Our target is a bacterial protein containing an integron cassette Hfx-Cass5 domain. The site centres on a helical patch of aromatic side chains, bordered by polar and charged residues.

Target sequence: MKKEILKKIEVLESGKLILILENKGQSYYQFVYREAAGVYWNPSLNGFISTEPKDWSYSKWFSHIVEVVNKTGIQLALSDNTEWIGLDSSDKEIILTEYSDQS

We start from a 94-residue minibinder: SAQVEEDLRIFKRILEPYVEDLWARVLREPENEDARREAEFLEALVEGIKRGLTPEVLYRAVLEYKGRVDPKKFPNLYQSINRALQFLREQIEQ

Backbone model:
């Protein structure tokens, strides 16, 4: 299992959720892509990104991205230094409750 | 080196479920030649890694194959070929 610490959890201006890694991601993270799941690796932003949510909360999109990425053998972890951008407090609280720092 | 061997092992581990998803897609879309050839290519790459082929040997084989692939007809295969070449080049240059 490859462990990656999240630097930022950000809702982009497009409305997409991105989970940005603290360390530079590996080139092979481009194979994490799941067409039907709407999750892919963005090397320019150094993060795993979702399609725009339709009927889901951002906390649900966060859980979805983590699950898709975890299936490939990559563990995403929060830290005390993780920045939160554009998520409301209810979504942040749900995520923190379920995915507390495991560094 | 030990680091190259570790990176190849992780690459194979990430590829295996990707290939499974591709074969599931091929079953749903049997006419999708792009998806079928992509699945076959990546499965062969995984097998080459399992057999202990070096990044240099794999790189040359994949590069030769790339020259025979029409990117307009096989866009997703072509993209996966280029992603594999990028990874293999990084292993060679370590």
């Amino acid at each position: 299992m490859k462990k990656e610490i999240l630097k930022k959890i950000e809702v982009l201006e497009s409305g997409k959720l991105i989970l940005i890694l603290e360390n530079k991601g590996q080139s092979y993270y481009q194979f994490v892509y799941r067409e039907a799941a709407g999750v892919y690796w963005n090397p320019s932003l150094n993060g795993f990104i979702s399609t725009e949510p339709k009927d889901w909360s951002y906390s649900k999109w966060f859980s979805h991205i983590v699950e898709v990425v975890n299936k490939t053998g990559i563990q995403l972890a929060l830290s005390d230094n993780t920045e939160w951008i554009g998520l409301d407090s209810s979504d942040k609280e749900i995520i923190l409750t379920e995915y507390s720092d495991q560094s | 080196s030990a680091q190259v061997e570790e990176d190849l092992r992780i690459f194979k581990r990430i590829l295996e479920p990707y290939v499974e998803d591709l074969w599931a897609r091929v079953l749903r879309e049997p006419e999708n030649e792009d998806a079928r050839r992509e699945a076959e290519f990546l499965e062969a790459l995984v097998e080459g890694i399992k057999r202990g082929l070096t990044p240099e040997v794999l790189y040359r084989a994949v590069l030769e194959y790339k020259g025979r692939v029409d990117p307009k007809k096989f866009p997703n295969l072509y993209q996966s070929i280029n992603r594999a070449l990028q990874f293999l080049r990084e292993q060679i240059e370590q």

Every structure and outcome here is computed, not measured. Initially, binder helices 1 and 4 cover target Y28 and F31, while binder D21 and R25 form salt bridges with target R34 and E35.

## Variant 1: R13N/S80R

R13N/S80R probably leaves binding about as tight as before. Position 13 only grazes the target with either side chain. Binder R80 settles against target F31 while binder Y18 leaves it, perhaps an even trade. The starting design remains the current lead.

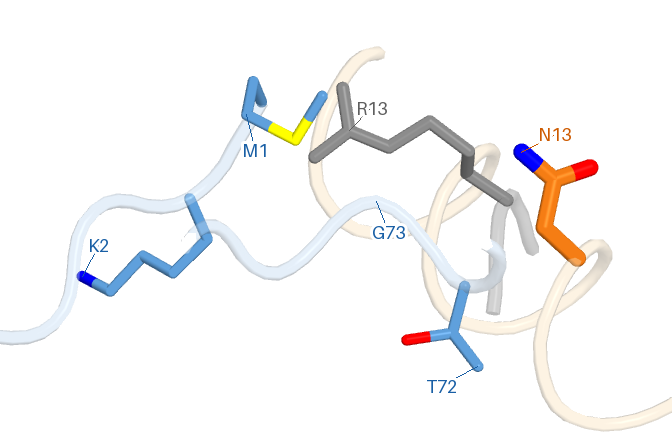
R13N near target M1, T72 and G73, with the old side chain gray, the new one orange and target residues blue. Dashes in these pictures mark polar contacts in a single prediction; the discussion ignores those that don't recur across predictions.

## Variant 2: L15M/E90Q

With L15M/E90Q, the predicted verdict is a large impairment. Binder L15 lay against target F31, and binder E90 hydrogen-bonded to target S27. The substitutions look mild, yet no reliable complex emerges to show which matters. We keep neither.

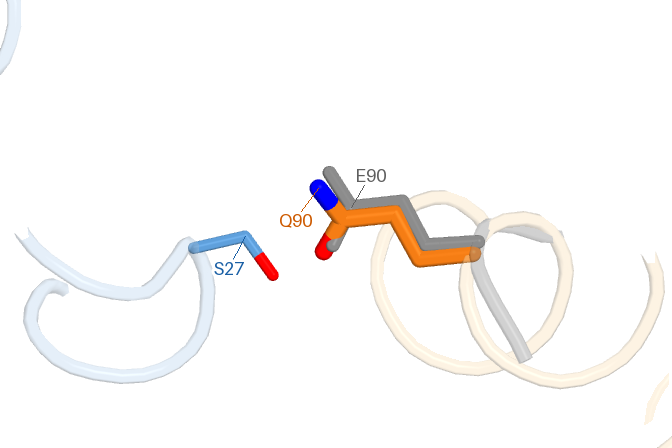
E90Q beside target S27, with the variant laid onto the earlier pose.

## Variant 3: Y18R/L63M/R83H

Here the binder carries Y18R/L63M/R83H and roughly matches the current lead in modelled binding. Position 18 moves from target F31 to Y33, and binder M63 makes no lasting contact. Histidine preserves the contacts of position 83 with target Q30 and F31, hydrogen bond included. The lead stands.

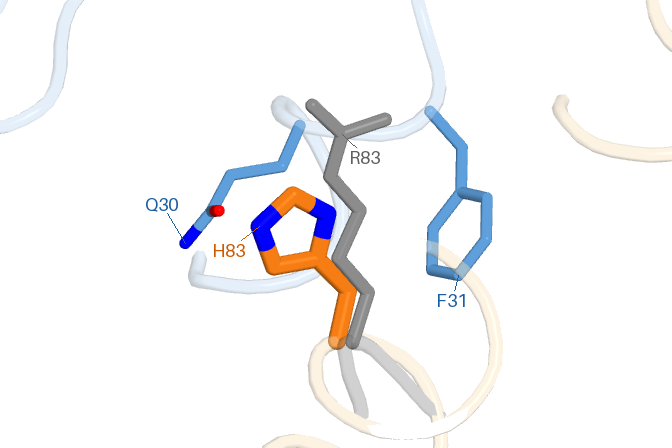
R83H beside target Q30 and F31.

## Variant 4: I14W/R83H

Predicted binding by I14W/R83H surpasses that of the current lead, and both edits go forward. Tryptophan gives up target Y28 and I74, but reaches R34 and E35 and hydrogen-bonds to the T72 backbone. Binder D7 also gains a hydrogen bond to target Y28. Since position 83 keeps its contacts, the rearranged helix 1 interface may explain the gain, though neither edit is tested alone.

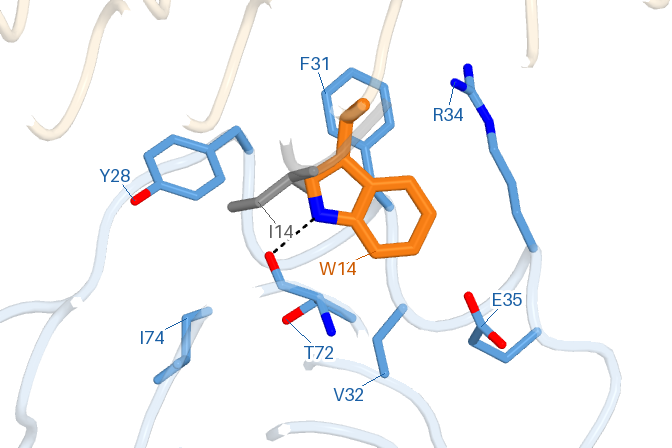
I14W among target Y28, F31, R34, E35 and T72.

## Variant 5: P17L/Y18R

P17L/Y18R probably leaves affinity much the same, so the lead holds. Both new side chains merely brush target R34, where the tyrosine had packed. A salt bridge from binder D21 to that arginine may compensate.

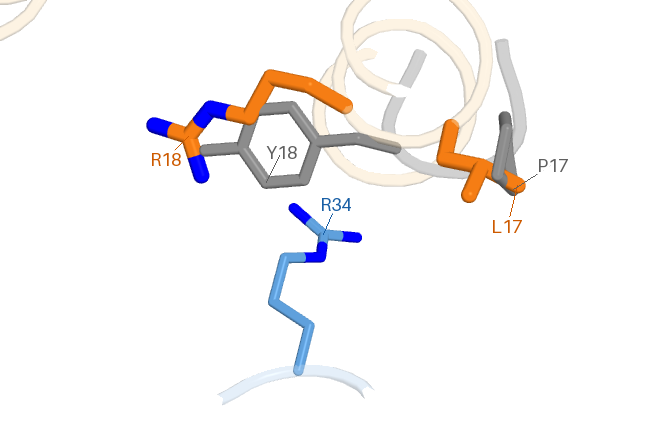
P17L and Y18R near target R34.

## Variant 6: H83M/Q86E

Introduce H83M/Q86E, and the computed verdict is improvement, giving a new lead. Methionine drops the hydrogen bond to target Q30 but stays on F31, whose ring plausibly suits a flexible, nonpolar neighbour. Position 86 still rests on target S27, and binder W14 picks up target V32.

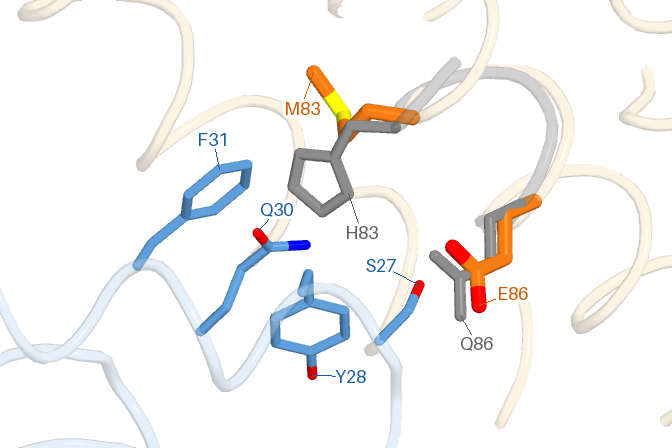
H83M and Q86E near target S27, Q30 and F31.

## Variant 7: D7N/R13K/F87N

Carrying D7N/R13K/F87N, the binder is predicted to fall far short of the current lead, which stays. Binder D7 had paired with target K2, binder R13 with the target K71 backbone, and binder F87 with target Y28. Losing the aspartate's salt bridge could hurt, but without a trustworthy pose we cannot assign blame.

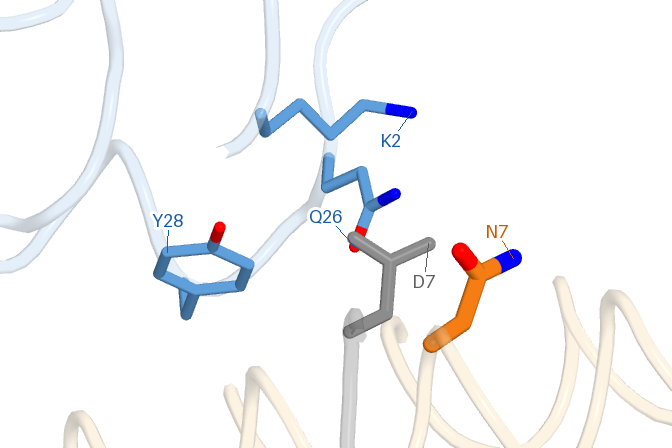
D7N near target K2, Q26 and Y28.

## Variant 8: Q3E/Q94L

Modelled binding by Q3E/Q94L trails far behind the current lead, and both edits are dropped. No dependable complex is found. The original glutamines only skimmed target K2 and Q26, so the contacts don't explain this result.

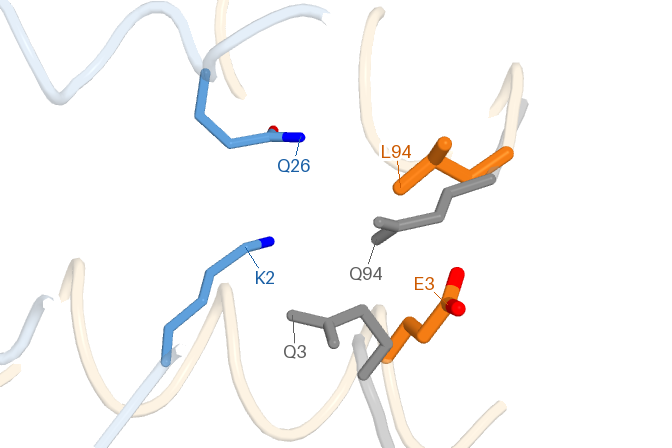
Q3E and Q94L with target K2 and Q26.

## Variant 9: M83E/E90D

M83E/E90D is expected to weaken binding greatly and is set aside. The pose is uncertain, but glutamate would put a charge against target F31, and the shorter aspartate might miss the hydrogen bonds that binder E90 made to target S27.

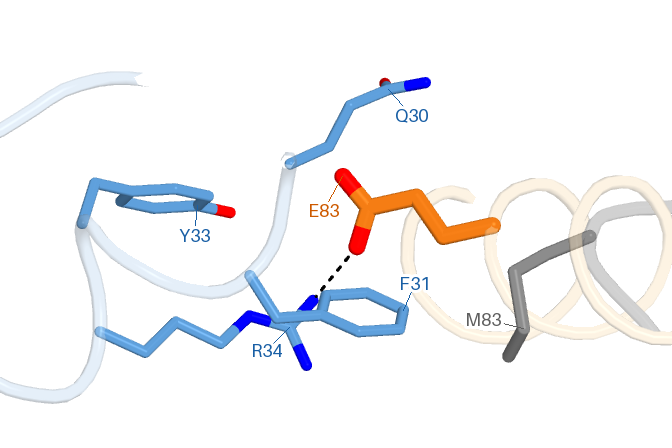
M83E near target Q30, F31 and R34.

## Variant 10: W14I/A39V

For W14I/A39V, the predicted verdict is severe impairment, so the lead is unchanged. Isoleucine regains target Y28 but loses V32, R34 and E35. Binder D7 loses its packing on target K2 and Q26 and its hydrogen bond to Y28. Position 39 makes no lasting target contact, so any effect there is presumably indirect.

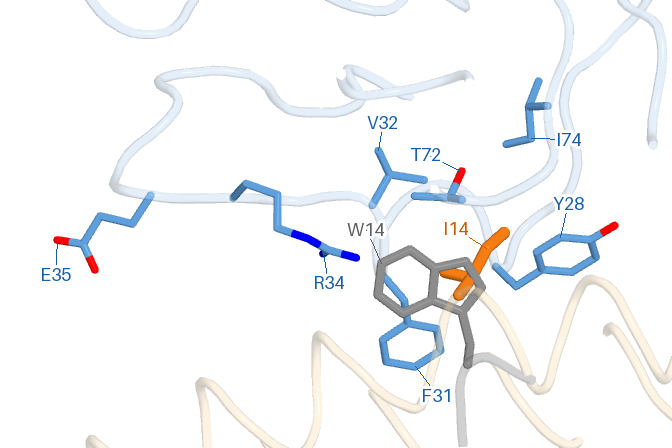
W14I among target Y28, F31, R34 and T72.

## Variant 11: W14I/P17L/Y18R

Now the binder carries W14I/P17L/Y18R, and it outperforms the current lead in predicted binding. All three edits go forward. Binder I14 nestles among target Y28, F31, V32 and T72. Leucine covers target K71 and T72, while arginine hydrogen-bonds to the target F31 backbone.

Each edit has appeared before without a gain, so context seems to matter. Perhaps a smaller residue at 14 lets positions 17 and 18 approach the target.

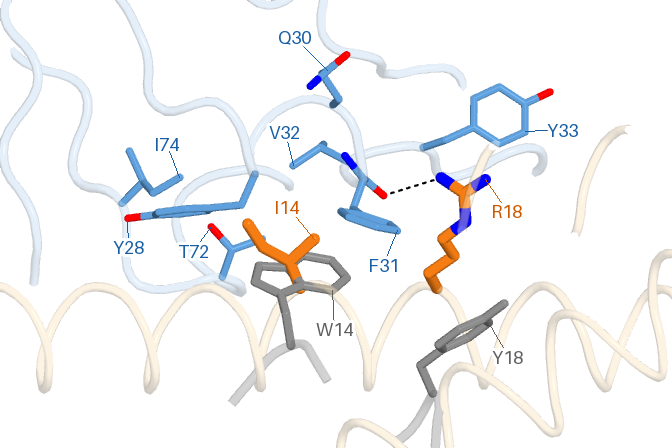
W14I and Y18R near target Y28, F31, V32 and T72.

## Variant 12: D7T/I14T

Computed binding by D7T/I14T trails that of the current lead, which we keep. Position 7 loses its salt bridge to target K2 and hydrogen bond to Y28, and position 14 no longer touches that tyrosine. Threonine may offer too little charge at one position and too little nonpolar bulk at the other.

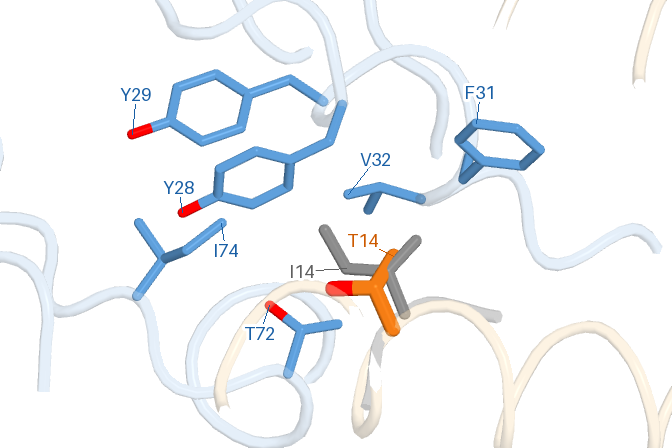
I14T among target Y28, F31, V32 and T72.

## Variant 13: D7I/R25K/M83I

D7I/R25K/M83I probably leaves the binder holding far less tightly, and we discard it. Lysine gains a salt bridge to target E35, and position 83 keeps its partners. However, position 7 disengages and binder I10 leaves target Y28, suggesting again that this end of helix 1 matters.

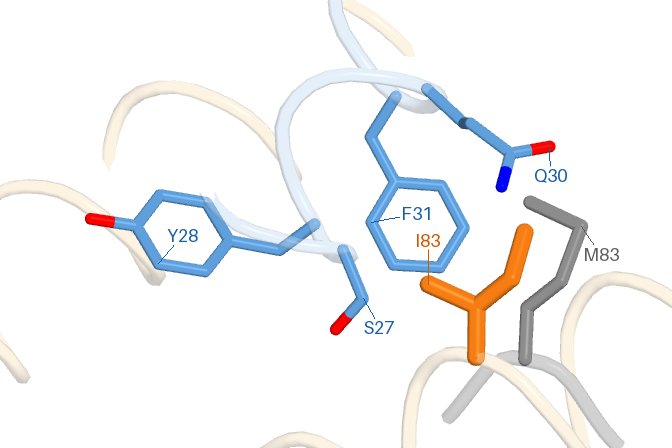
M83I near target Q30 and F31.

## Variant 14: R18K/F87S

With R18K/F87S, the predicted verdict is a large improvement, and we have a new lead. Lysine hydrogen-bonds to the target backbone at Y33 instead of F31. Serine bonds to the target Y28 backbone, and binder E90 gains a bond to the target S27 backbone. Removing the bulky ring may let helix 4 sit closer, though the two edits' contributions cannot be separated.

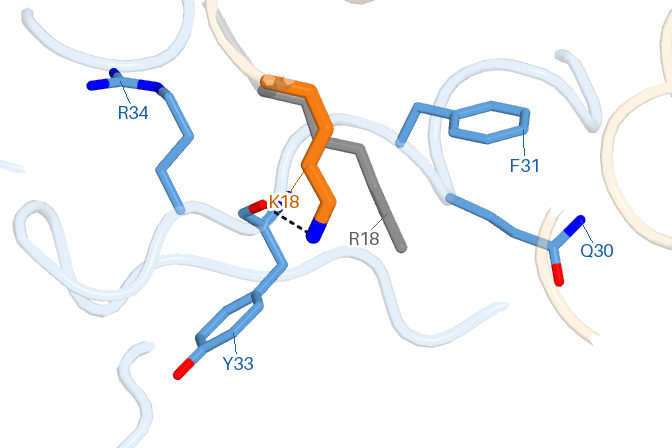
R18K near target F31, Y33 and R34.

## Variant 15: L15F/S87A

The binder carrying L15F/S87A greatly underperforms the current lead in modelled binding and is not kept. Alanine lacks serine's hydroxyl and loses the bond to target Y28, although its backbone bonds to target S27. Phenylalanine stays on target F31 but may crowd out binder L42, which loses that contact.

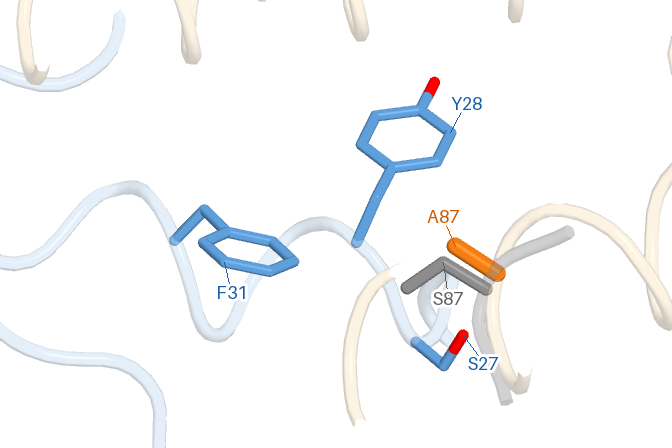
S87A near target S27, Y28 and F31.

## Variant 16: L17E/D21V/Q91E

Predicted binding by L17E/D21V/Q91E falls far below the current lead, which stands. Binder E17 only brushes target R34, K71 and T72, suggesting that leucine's packing serves better than an opposite charge. Positions 21 and 91 also lose hydrogen bonds to target E35 and Q26, respectively.

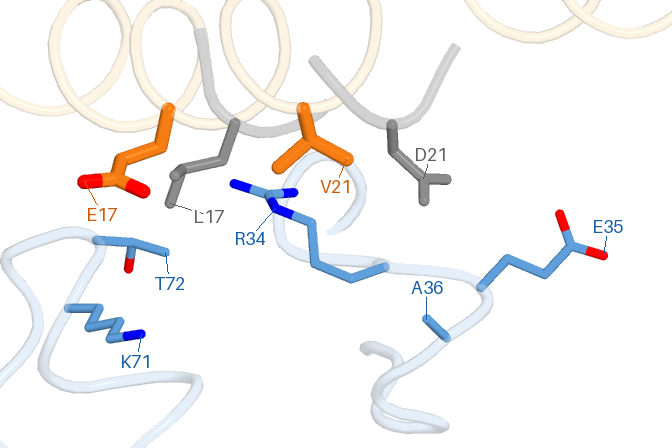
L17E and D21V near target R34, E35, K71 and T72.

## Variant 17: R13S/M83W/E90Y

R13S/M83W/E90Y is expected to loosen binding sharply, so none of it carries forward. Binder R13 had rested on target T72, binder M83 on target Q30 and F31, and binder E90 had bonded to target S27. Two large rings might obstruct helix 4, but there is no reliable pose to check.

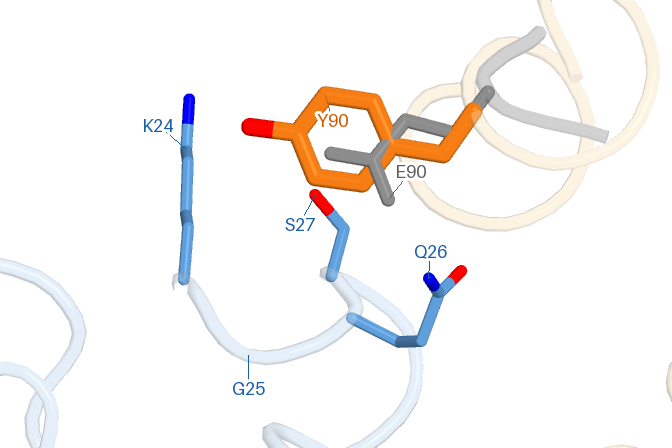
E90Y near target Q26 and S27, with the variant laid onto the earlier pose.

## Variant 18: F11I/R13E/R28K

Introduce F11I/R13E/R28K, and the computed verdict is much weaker binding. Position 11 keeps target Y28 but loses F31, position 13 slackens against target T72, and binder position 28 loses its salt bridge to target E35. Shorter reach may explain all three losses. The lead stays.

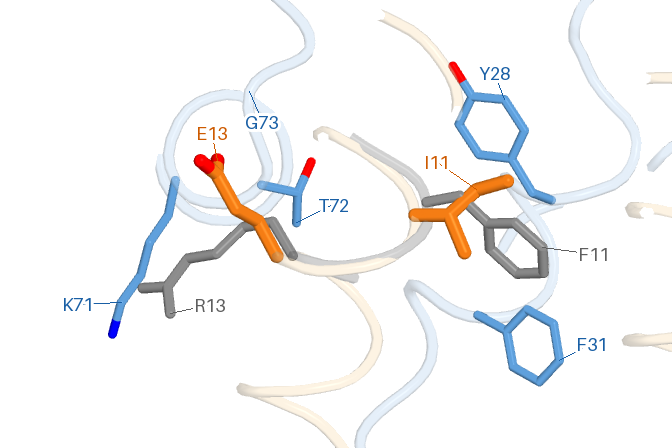
F11I and R13E near target Y28, F31 and T72.

## What the target wants

The best design overall is variant 14, predicted to bind far better than the start. It carries P17L/Y18K/R83M/Q86E/F87S.

Final sequence: SAQVEEDLRIFKRILELKVEDLWARVLREPENEDARREAEFLEALVEGIKRGLTPEVLYRAVLEYKGRVDPKKFPNLYQSINMALESLREQIEQ

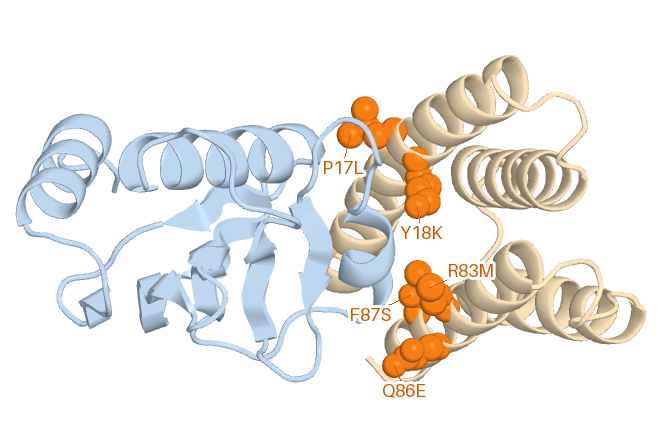
The final complex, with the target pale blue, the binder pale orange and side chains changed from the start as orange spheres.

The predictions favor nonpolar cover for target Y28 and F31, supplied by binder I10, F11, I14, L15, L42 and M83, with binder L17 extending it toward target T72. The preferred size at position 14 appears to depend on its neighbours.

Around that core, they favor well-placed polar groups. Binder D7 and R28 pair with target K2 and E35, while binder K18, D21, the small S87 and E90 hydrogen-bond to the target backbone.

Because edits came in groups, the warnings are inferences. Avoid removing the charge at binder position 7, replacing glutamate at 90, shrinking the ring at 11 or losing the hydroxyl at 87. Keep acids away from 17 and 83, and large rings away from 83 and 90.